The target is a GIY-YIG domain-containing protein from the Patescibacteria group.

Target sequence: MFYVYALISLKNKRLYIGYTNDLRRRVKEHNTNGSIYTSKNKPYKLIYYEAFIEKLDATKQEKFYKSGYGREVLNGKIENSLRNLRA

Starting nanobody (both chains are numbered sequentially): EVKLVESGGGLVQPGGSLRLSCAASGFTFSIGSMAWYRQTPGKQRDLVADIDFLGVAIYGDSVKGRFTISRDNTKNTVYLQMNSLKPEDTAVYYCTALEMRGGVVRALEVSWGQGTQVTVSS

The two are predicted to dock like this:
């Protein structure tokens, strides 16, 4: 399985979008010193993911959610989580 | 709707320990995470600890190293082990659960319990 996922930093309240084939390992890495992009704003909470059988479907979706329009679509899917976690 | 029942609160002396429990029921989808928040009168709720379905735990800065969140793998129950309690830990402790719909698309909802009082005083 291949995953596209969204984390929220509990420090600065910003989203991080990523891709992985091992969701548990990757989320754990973001909350340790295993990722240079996220290590400064720990802790991170997993709030959304999508699972794909095919890698290319996952990477295509990751690219979409990293676009301006794709981010708006994602924000709509998780609006309650964002409201509760940013309050 | 998810129902959360907290237990294990009480009166304890500084330096003491308590173990809080929270059982979830009535959920339609899988529970994505469970957490403890605390609130003192007139203040906002503060995150104490959060554990997700992957077993990844997150702690508030003021409790790191003293409190431990854990999840019973056979139940939708989480525990908060509180050691080295201080008067500043006095608060109502609320359990929360974040429901996740499995698969490609999911709806996220946050449910709250009624709270359990923890009082740390000599």
């Amino acid at each position: 399985m291949f995953y596209v996922y969204a984390l929220i930093s509990l420090k600065n309240k910003r989203l991080y979008i990523g891709y992985t084939n091992d969701l548990r390992r990757r989320v754990k890495e973001h909350n340790t010193n295993g990722s240079i992009y996220t290590s400064k704003n720990k802790p991170y909470k997993l709030i959304y993911y999508e699972a794909f059988i095919e890698k290319l479907d996952a990477t295509k979706q990751e690219k979409f959610y990293k676009s301006g329009y794709g981010r708006e679509v994602l924000n709509g899917k998780i609006e309650n989580s964002l409201r509760n976690l940013r309050a | 709707e998810v129902k959360l029942v907290e237990s294990g609160g009480g009166l304890v002396q500084p330096g003491g320990s308590l173990r809080l429990s929270c059982a979830a029921s009535g959920f339609t989808f899988s529970i994505g995470s469970m957490a403890w928040y605390r609130q003192t009168p007139g203040k906002q709720r503060d995150l104490v600890a959060d554990i997700d379905f992957l077993g990844v735990a997150i702690y508030g800065d003021s409790v790191k190293g003293r409190f431990t969140i854990s999840r019973d793998n056979t139940k939708n129950t989480v525990y908060l082990q509180m050691n080295s309690l201080k008067p500043e830990d006095t608060a109502v402790y609320y359990c929360t659960a974040l429901e996740m719909r499995g698969g490609v698309v999911r709806a996220l909802e946050v449910s709250w319990g009624q709270g359990t009082q923890v009082t740390v005083s000599s």

Nothing here is measured; all structures and outcomes are computed predictions.

## Candidate 1

In which direction does Phe53Pro push predicted binding? Downward. Proline removes an aromatic ring from the binder's CDR2 and restricts its backbone. Neither version has a reliable placement on the target, so contacts cannot explain the decline. The starting design remains the current lead.

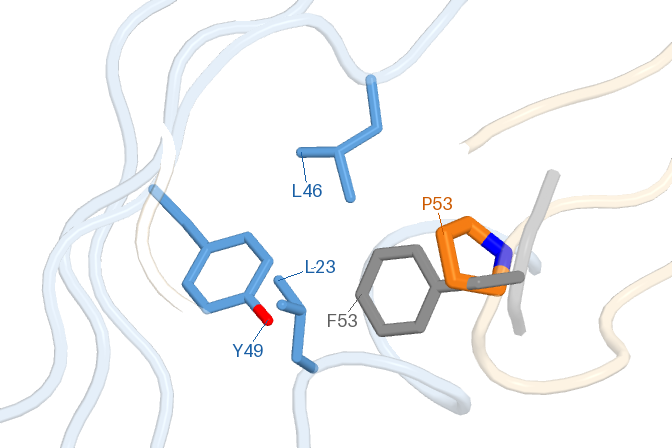
Phe53Pro, with the old side chain gray, the new one orange, and target Leu23, Leu46 and Tyr49 blue. Throughout, dashed lines are the polar contacts of just the one model drawn; the text counts only contacts that most of the models share.

## Candidate 2

Is Ser33Met + Val110Ser expected to enhance or reduce affinity? It is expected to reduce it. CDR1 trades a small hydroxyl side chain for a long nonpolar one, while CDR3 becomes more polar. With no dependable model of either complex, the cause is unclear.

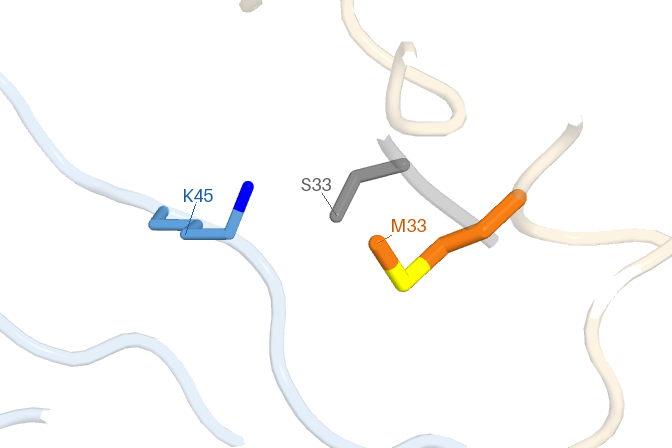
Ser33Met with target Lys45.

## Candidate 3

What would you expect from Ser33Thr + Leu98Met? Expect weaker binding, most likely. These are mild changes, adding a methyl group in CDR1 and a more flexible side chain in CDR3. The binding position stays uncertain, and neither can be blamed individually.

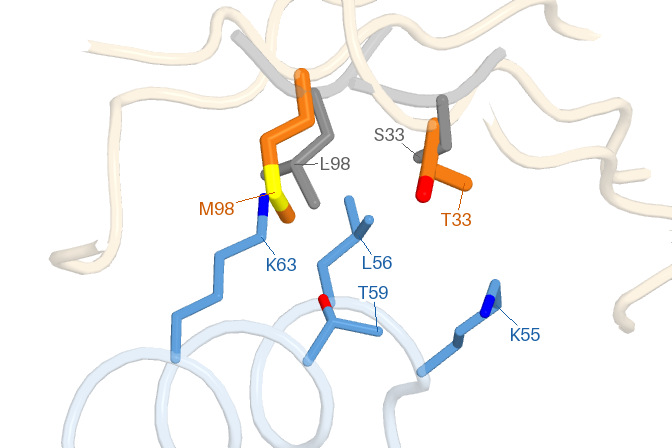
Ser33Thr + Leu98Met with target Lys55, Leu56, Thr59 and Lys63, the old binder overlaid on the new pose.

## Candidate 4

Judge Ala57Pro + Leu108Pro: does predicted binding drop? Yes, it drops. Each proline removes a backbone hydrogen-bond donor and may limit the shapes open to CDR2 or CDR3, though there are no trustworthy contacts to check this against.

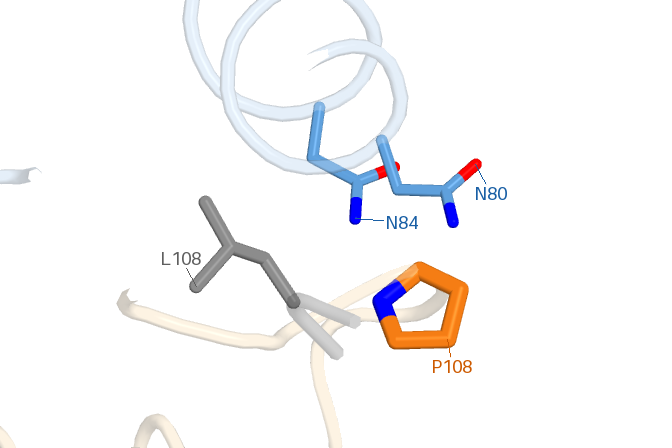
Leu108Pro with target Asn80 and Asn84, the old binder overlaid on the new pose.

## Candidate 5

In which direction does Asp50Trp + Arg106Phe push modelled binding? Downward. Charged residues in CDR2 and CDR3 become large aromatics, yet the binder still finds no settled position, leaving the result unexplained. The starting design is still the current lead.

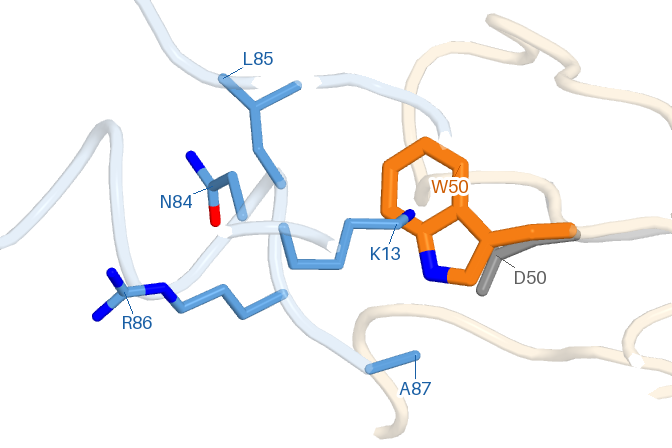
Asp50Trp with target Lys13, Asn84, Leu85 and Arg86, the old binder overlaid on the new pose.

## Candidate 6

Is Val105Leu + Ala107Gly expected to enhance or reduce affinity? It is expected to enhance it, and a credible complex now emerges. In CDR3, Leu105 rests against target Ile47, and their backbones share a hydrogen bond. The backbones of binder Leu105 and Gly107 also hydrogen-bond to target Ser81 and Asn84, respectively.

Leucine's reach and glycine's flexibility may help the loop lie along the target's strand, but their effects cannot be separated. This candidate becomes the current lead.

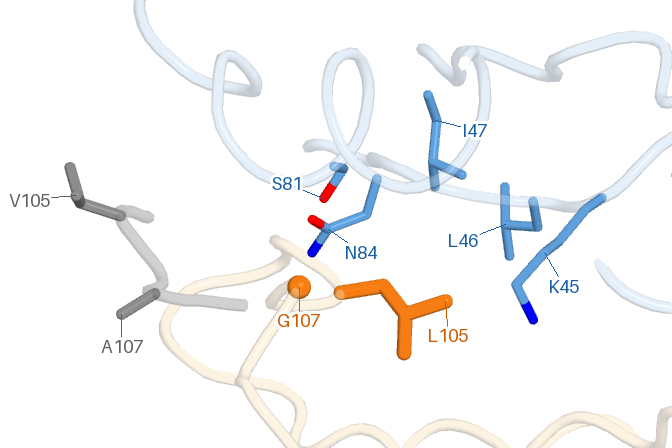
Val105Leu + Ala107Gly with target Ile47, Ser81 and Asn84, the old binder overlaid on the new pose.

## Candidate 7

What would you expect from Leu54Ile + Gly103Gln? Expect weaker binding. In the current lead, CDR2's Leu54 lies against target helix residues Leu23, Arg24 and Val27, with a backbone hydrogen bond to Arg24. CDR3's Gly103 pairs backbone to backbone with target Tyr49. The candidate cannot be placed reliably, perhaps because isoleucine branches differently or glutamine hinders that pairing.

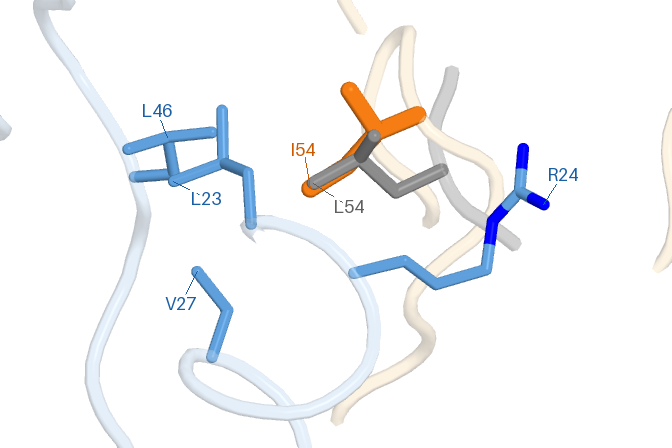
Leu54Ile with target Leu23, Arg24, Val27 and Leu46.

## Candidate 8

Judge Phe53Met + Gly103Leu: does predicted binding drop? Yes, steeply, and no convincing complex remains. The binder gives up the Phe53 ring that sits against target Leu46 and Tyr49, and again loses the glycine bonded to Tyr49's backbone. Either loss could be responsible.

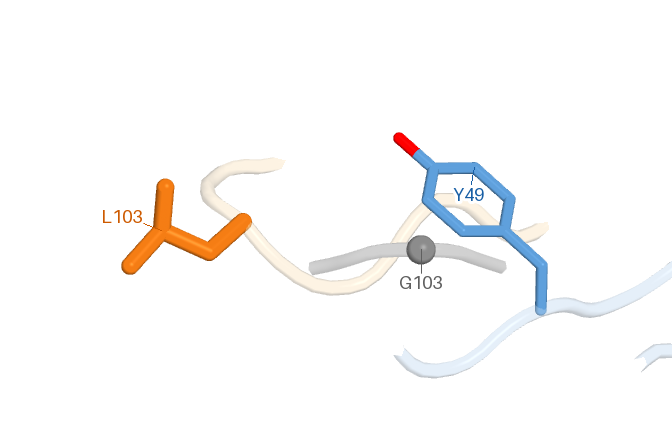
Gly103Leu with target Tyr49, the candidate overlaid on the earlier design's pose.

## Candidate 9

In which direction does Val110Asn push predicted binding? Upward, by a large margin. Neither valine nor asparagine at this CDR3 position touches the target consistently. The gains appear elsewhere: binder Val104 now meets target Ile78, and binder Leu105 meets target Lys45. Asparagine may favor a better-fitting loop shape, although the contacts do not show how. The change joins the current lead.

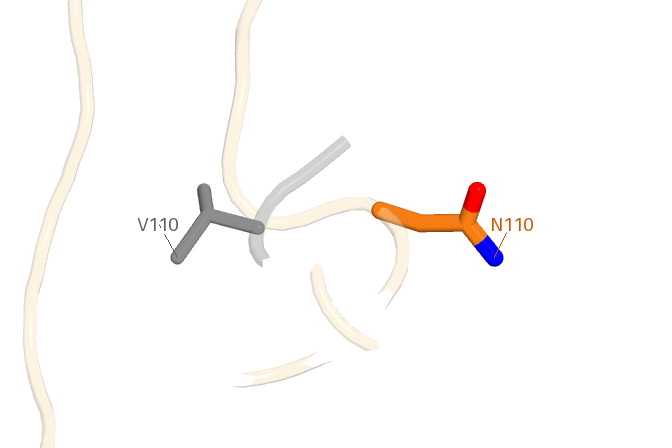
Val110Asn, with no target residue near enough to draw.

## Candidate 10

Is Asp50Tyr + Leu54Lys expected to enhance or reduce affinity? It is expected to reduce it greatly, and the binder's placement becomes uncertain. Binder Asp50 forms a salt bridge with target Lys45, which neutral tyrosine cannot replace. Lysine at 54 would also put a positive charge near target Arg24 and the nonpolar Leu23 and Val27. Both are plausible costs.

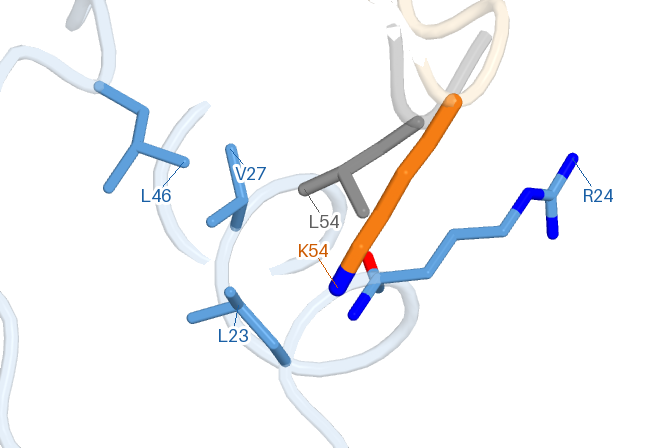
Leu54Lys with target Leu23, Arg24 and Val27, the candidate overlaid on the earlier design's pose.

## Candidate 11

What would you expect from Phe53Trp? Expect much weaker binding. Tryptophan contacts target Leu46 and Tyr49 just as phenylalanine does, so the partners alone do not explain the loss. The larger ring system may fit the same surface less comfortably.

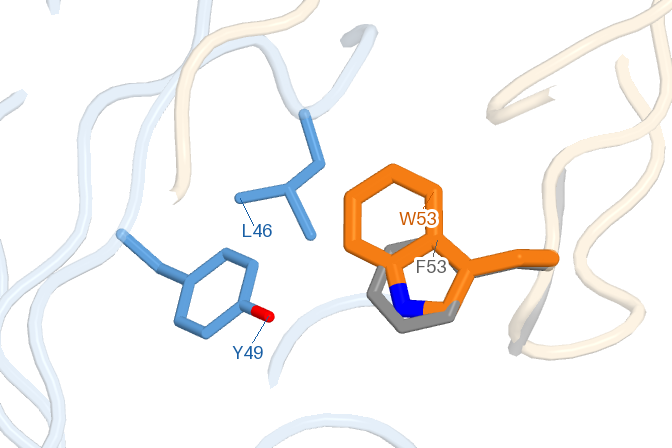
Phe53Trp with target Leu46 and Tyr49.

## Candidate 12

Judge Leu54Trp + Leu105Asp: does modelled binding drop? Yes, it drops sharply, leaving no well-defined complex. Tryptophan may crowd the target helix where Leu54 meets Leu23, Arg24 and Val27. Aspartate at 105 would set a charge against nonpolar target Ile47, and any attraction to nearby Lys45 fails to rescue the pair.

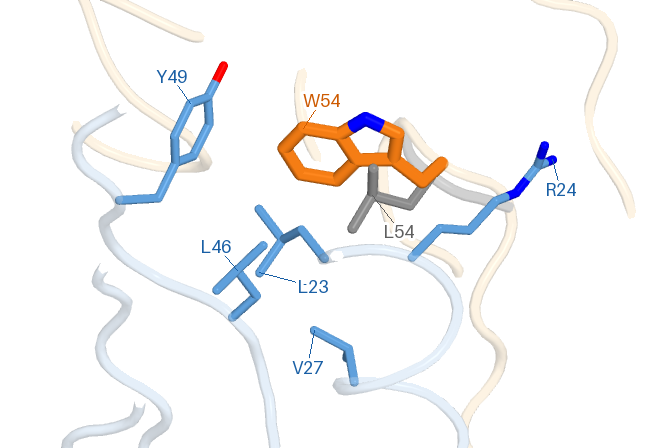
Leu54Trp with target Leu23, Arg24, Val27, Leu46 and Tyr49.

## Candidate 13

In which direction does Phe53Pro push predicted binding when applied to the current lead? Far downward. Proline cannot supply phenylalanine's broad face against target Leu46 and Tyr49, and it may distort CDR2. The binder loses its settled position.

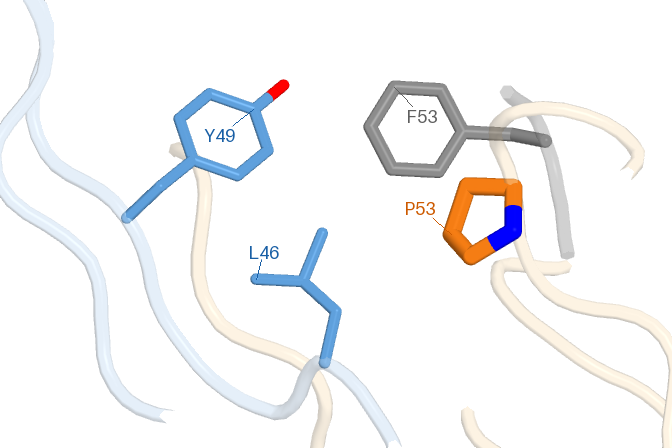
Phe53Pro with target Leu46 and Tyr49.

## Candidate 14

Is Val104Trp expected to enhance or reduce affinity? A large reduction is expected. Binder Val104 touches both Tyr48 on a target strand and Ile78 on a target helix. Tryptophan keeps only Tyr48, and neighboring Leu105 loses target Lys45. The bulky ring probably fits poorly between strand and helix and shifts the loop.

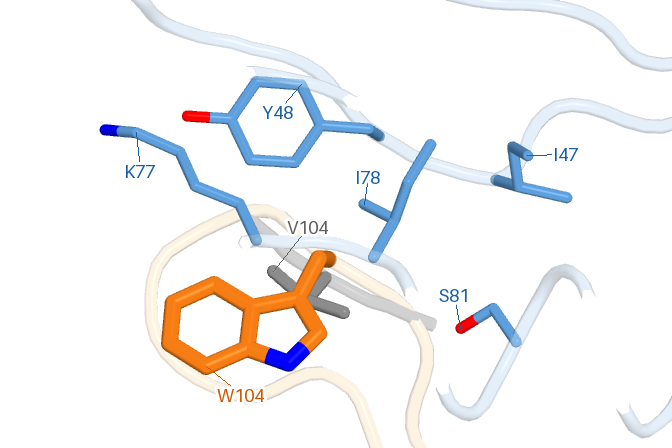
Val104Trp with target Ile47, Tyr48, Lys77 and Ile78.

## Candidate 15

What would you expect from Asp50Ser + Ile58Leu? Expect far weaker binding, with no reliable placement. Serine lacks the charge for binder Asp50's salt bridge to target Lys45, while leucine reshapes a CDR2 side chain that lies against target Pro43 and Lys45. Either could disturb the fit around that lysine.

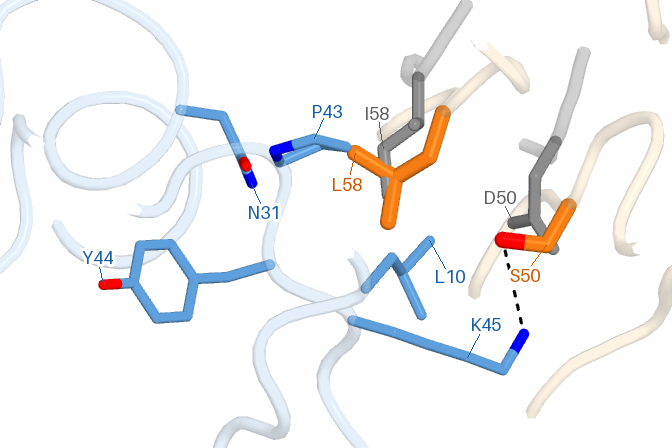
Asp50Ser + Ile58Leu with target Pro43, Tyr44 and Lys45.

## Candidate 16

Judge Leu98Met + Val104Ile: does predicted binding drop? No, it climbs. Binder Leu98 only grazes target Lys45, whereas Met98 settles against target Leu85. Binder Ile104 retains target Tyr48 and Ile78, and its extra carbon may fill that space better.

Neither change can take sole credit. Leu98Met also appears in the unsuccessful candidate 3, so any benefit may depend on its surroundings. Both changes are kept.

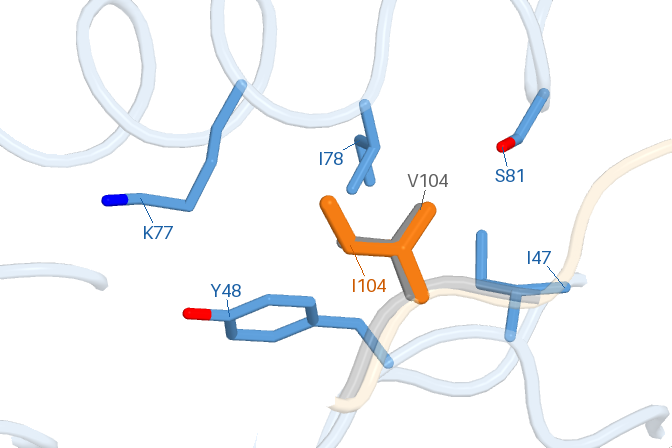
Val104Ile with target Ile47, Tyr48, Lys77 and Ile78.

## What this target wants

The best design overall is candidate 16, carrying Leu98Met + Val104Ile + Val105Leu + Ala107Gly + Val110Asn. It is predicted to bind far better than the start, with moderate confidence in the modelled interface.

Final sequence: EVKLVESGGGLVQPGGSLRLSCAASGFTFSIGSMAWYRQTPGKQRDLVADIDFLGVAIYGDSVKGRFTISRDNTKNTVYLQMNSLKPEDTAVYYCTAMEMRGGILRGLENSWGQGTQVTVSS

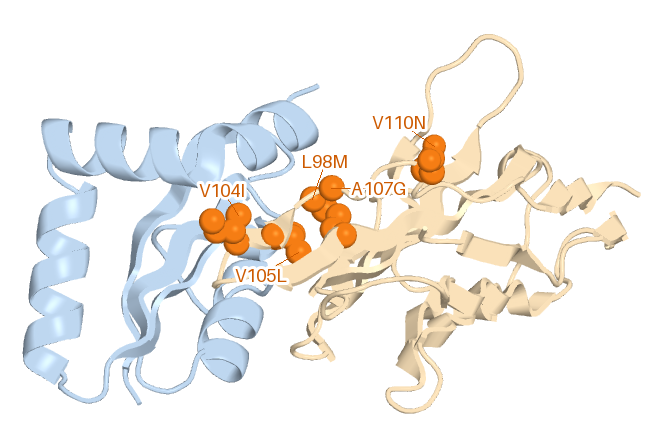
The final complex, with the target pale blue, the binder pale orange, and side chains that differ from the start as orange spheres.

The predictions favor a CDR3 that pairs with the target's strand, through backbone hydrogen bonds from binder Gly103 to Tyr49 and binder Leu105 to Ile47. Medium-sized nonpolar side chains complete the fit: Ile104 against target Tyr48 and Ile78, Leu105 against target Lys45 and Ile47, Met98 against target Leu85, and Met100 against target Tyr49. Asparagine at binder position 110 appears to help indirectly.

In CDR2, they favor phenylalanine at 53 against target Leu46 and Tyr49, and leucine at 54 against target Leu23 and Arg24. Binder Val56 adds contact with target Val27 and Lys28, and binder Ile58 with target Pro43. Target Lys45 appears to suit polar partners, taking a salt bridge from binder Asp50 and a hydrogen bond from CDR1's Ser33.

The predictions argue most directly against proline or tryptophan at binder position 53 and tryptophan at 104. They also discourage removing Asp50's charge, replacing Leu54 or Gly103, and putting aspartate at 105, although that evidence comes only from paired changes.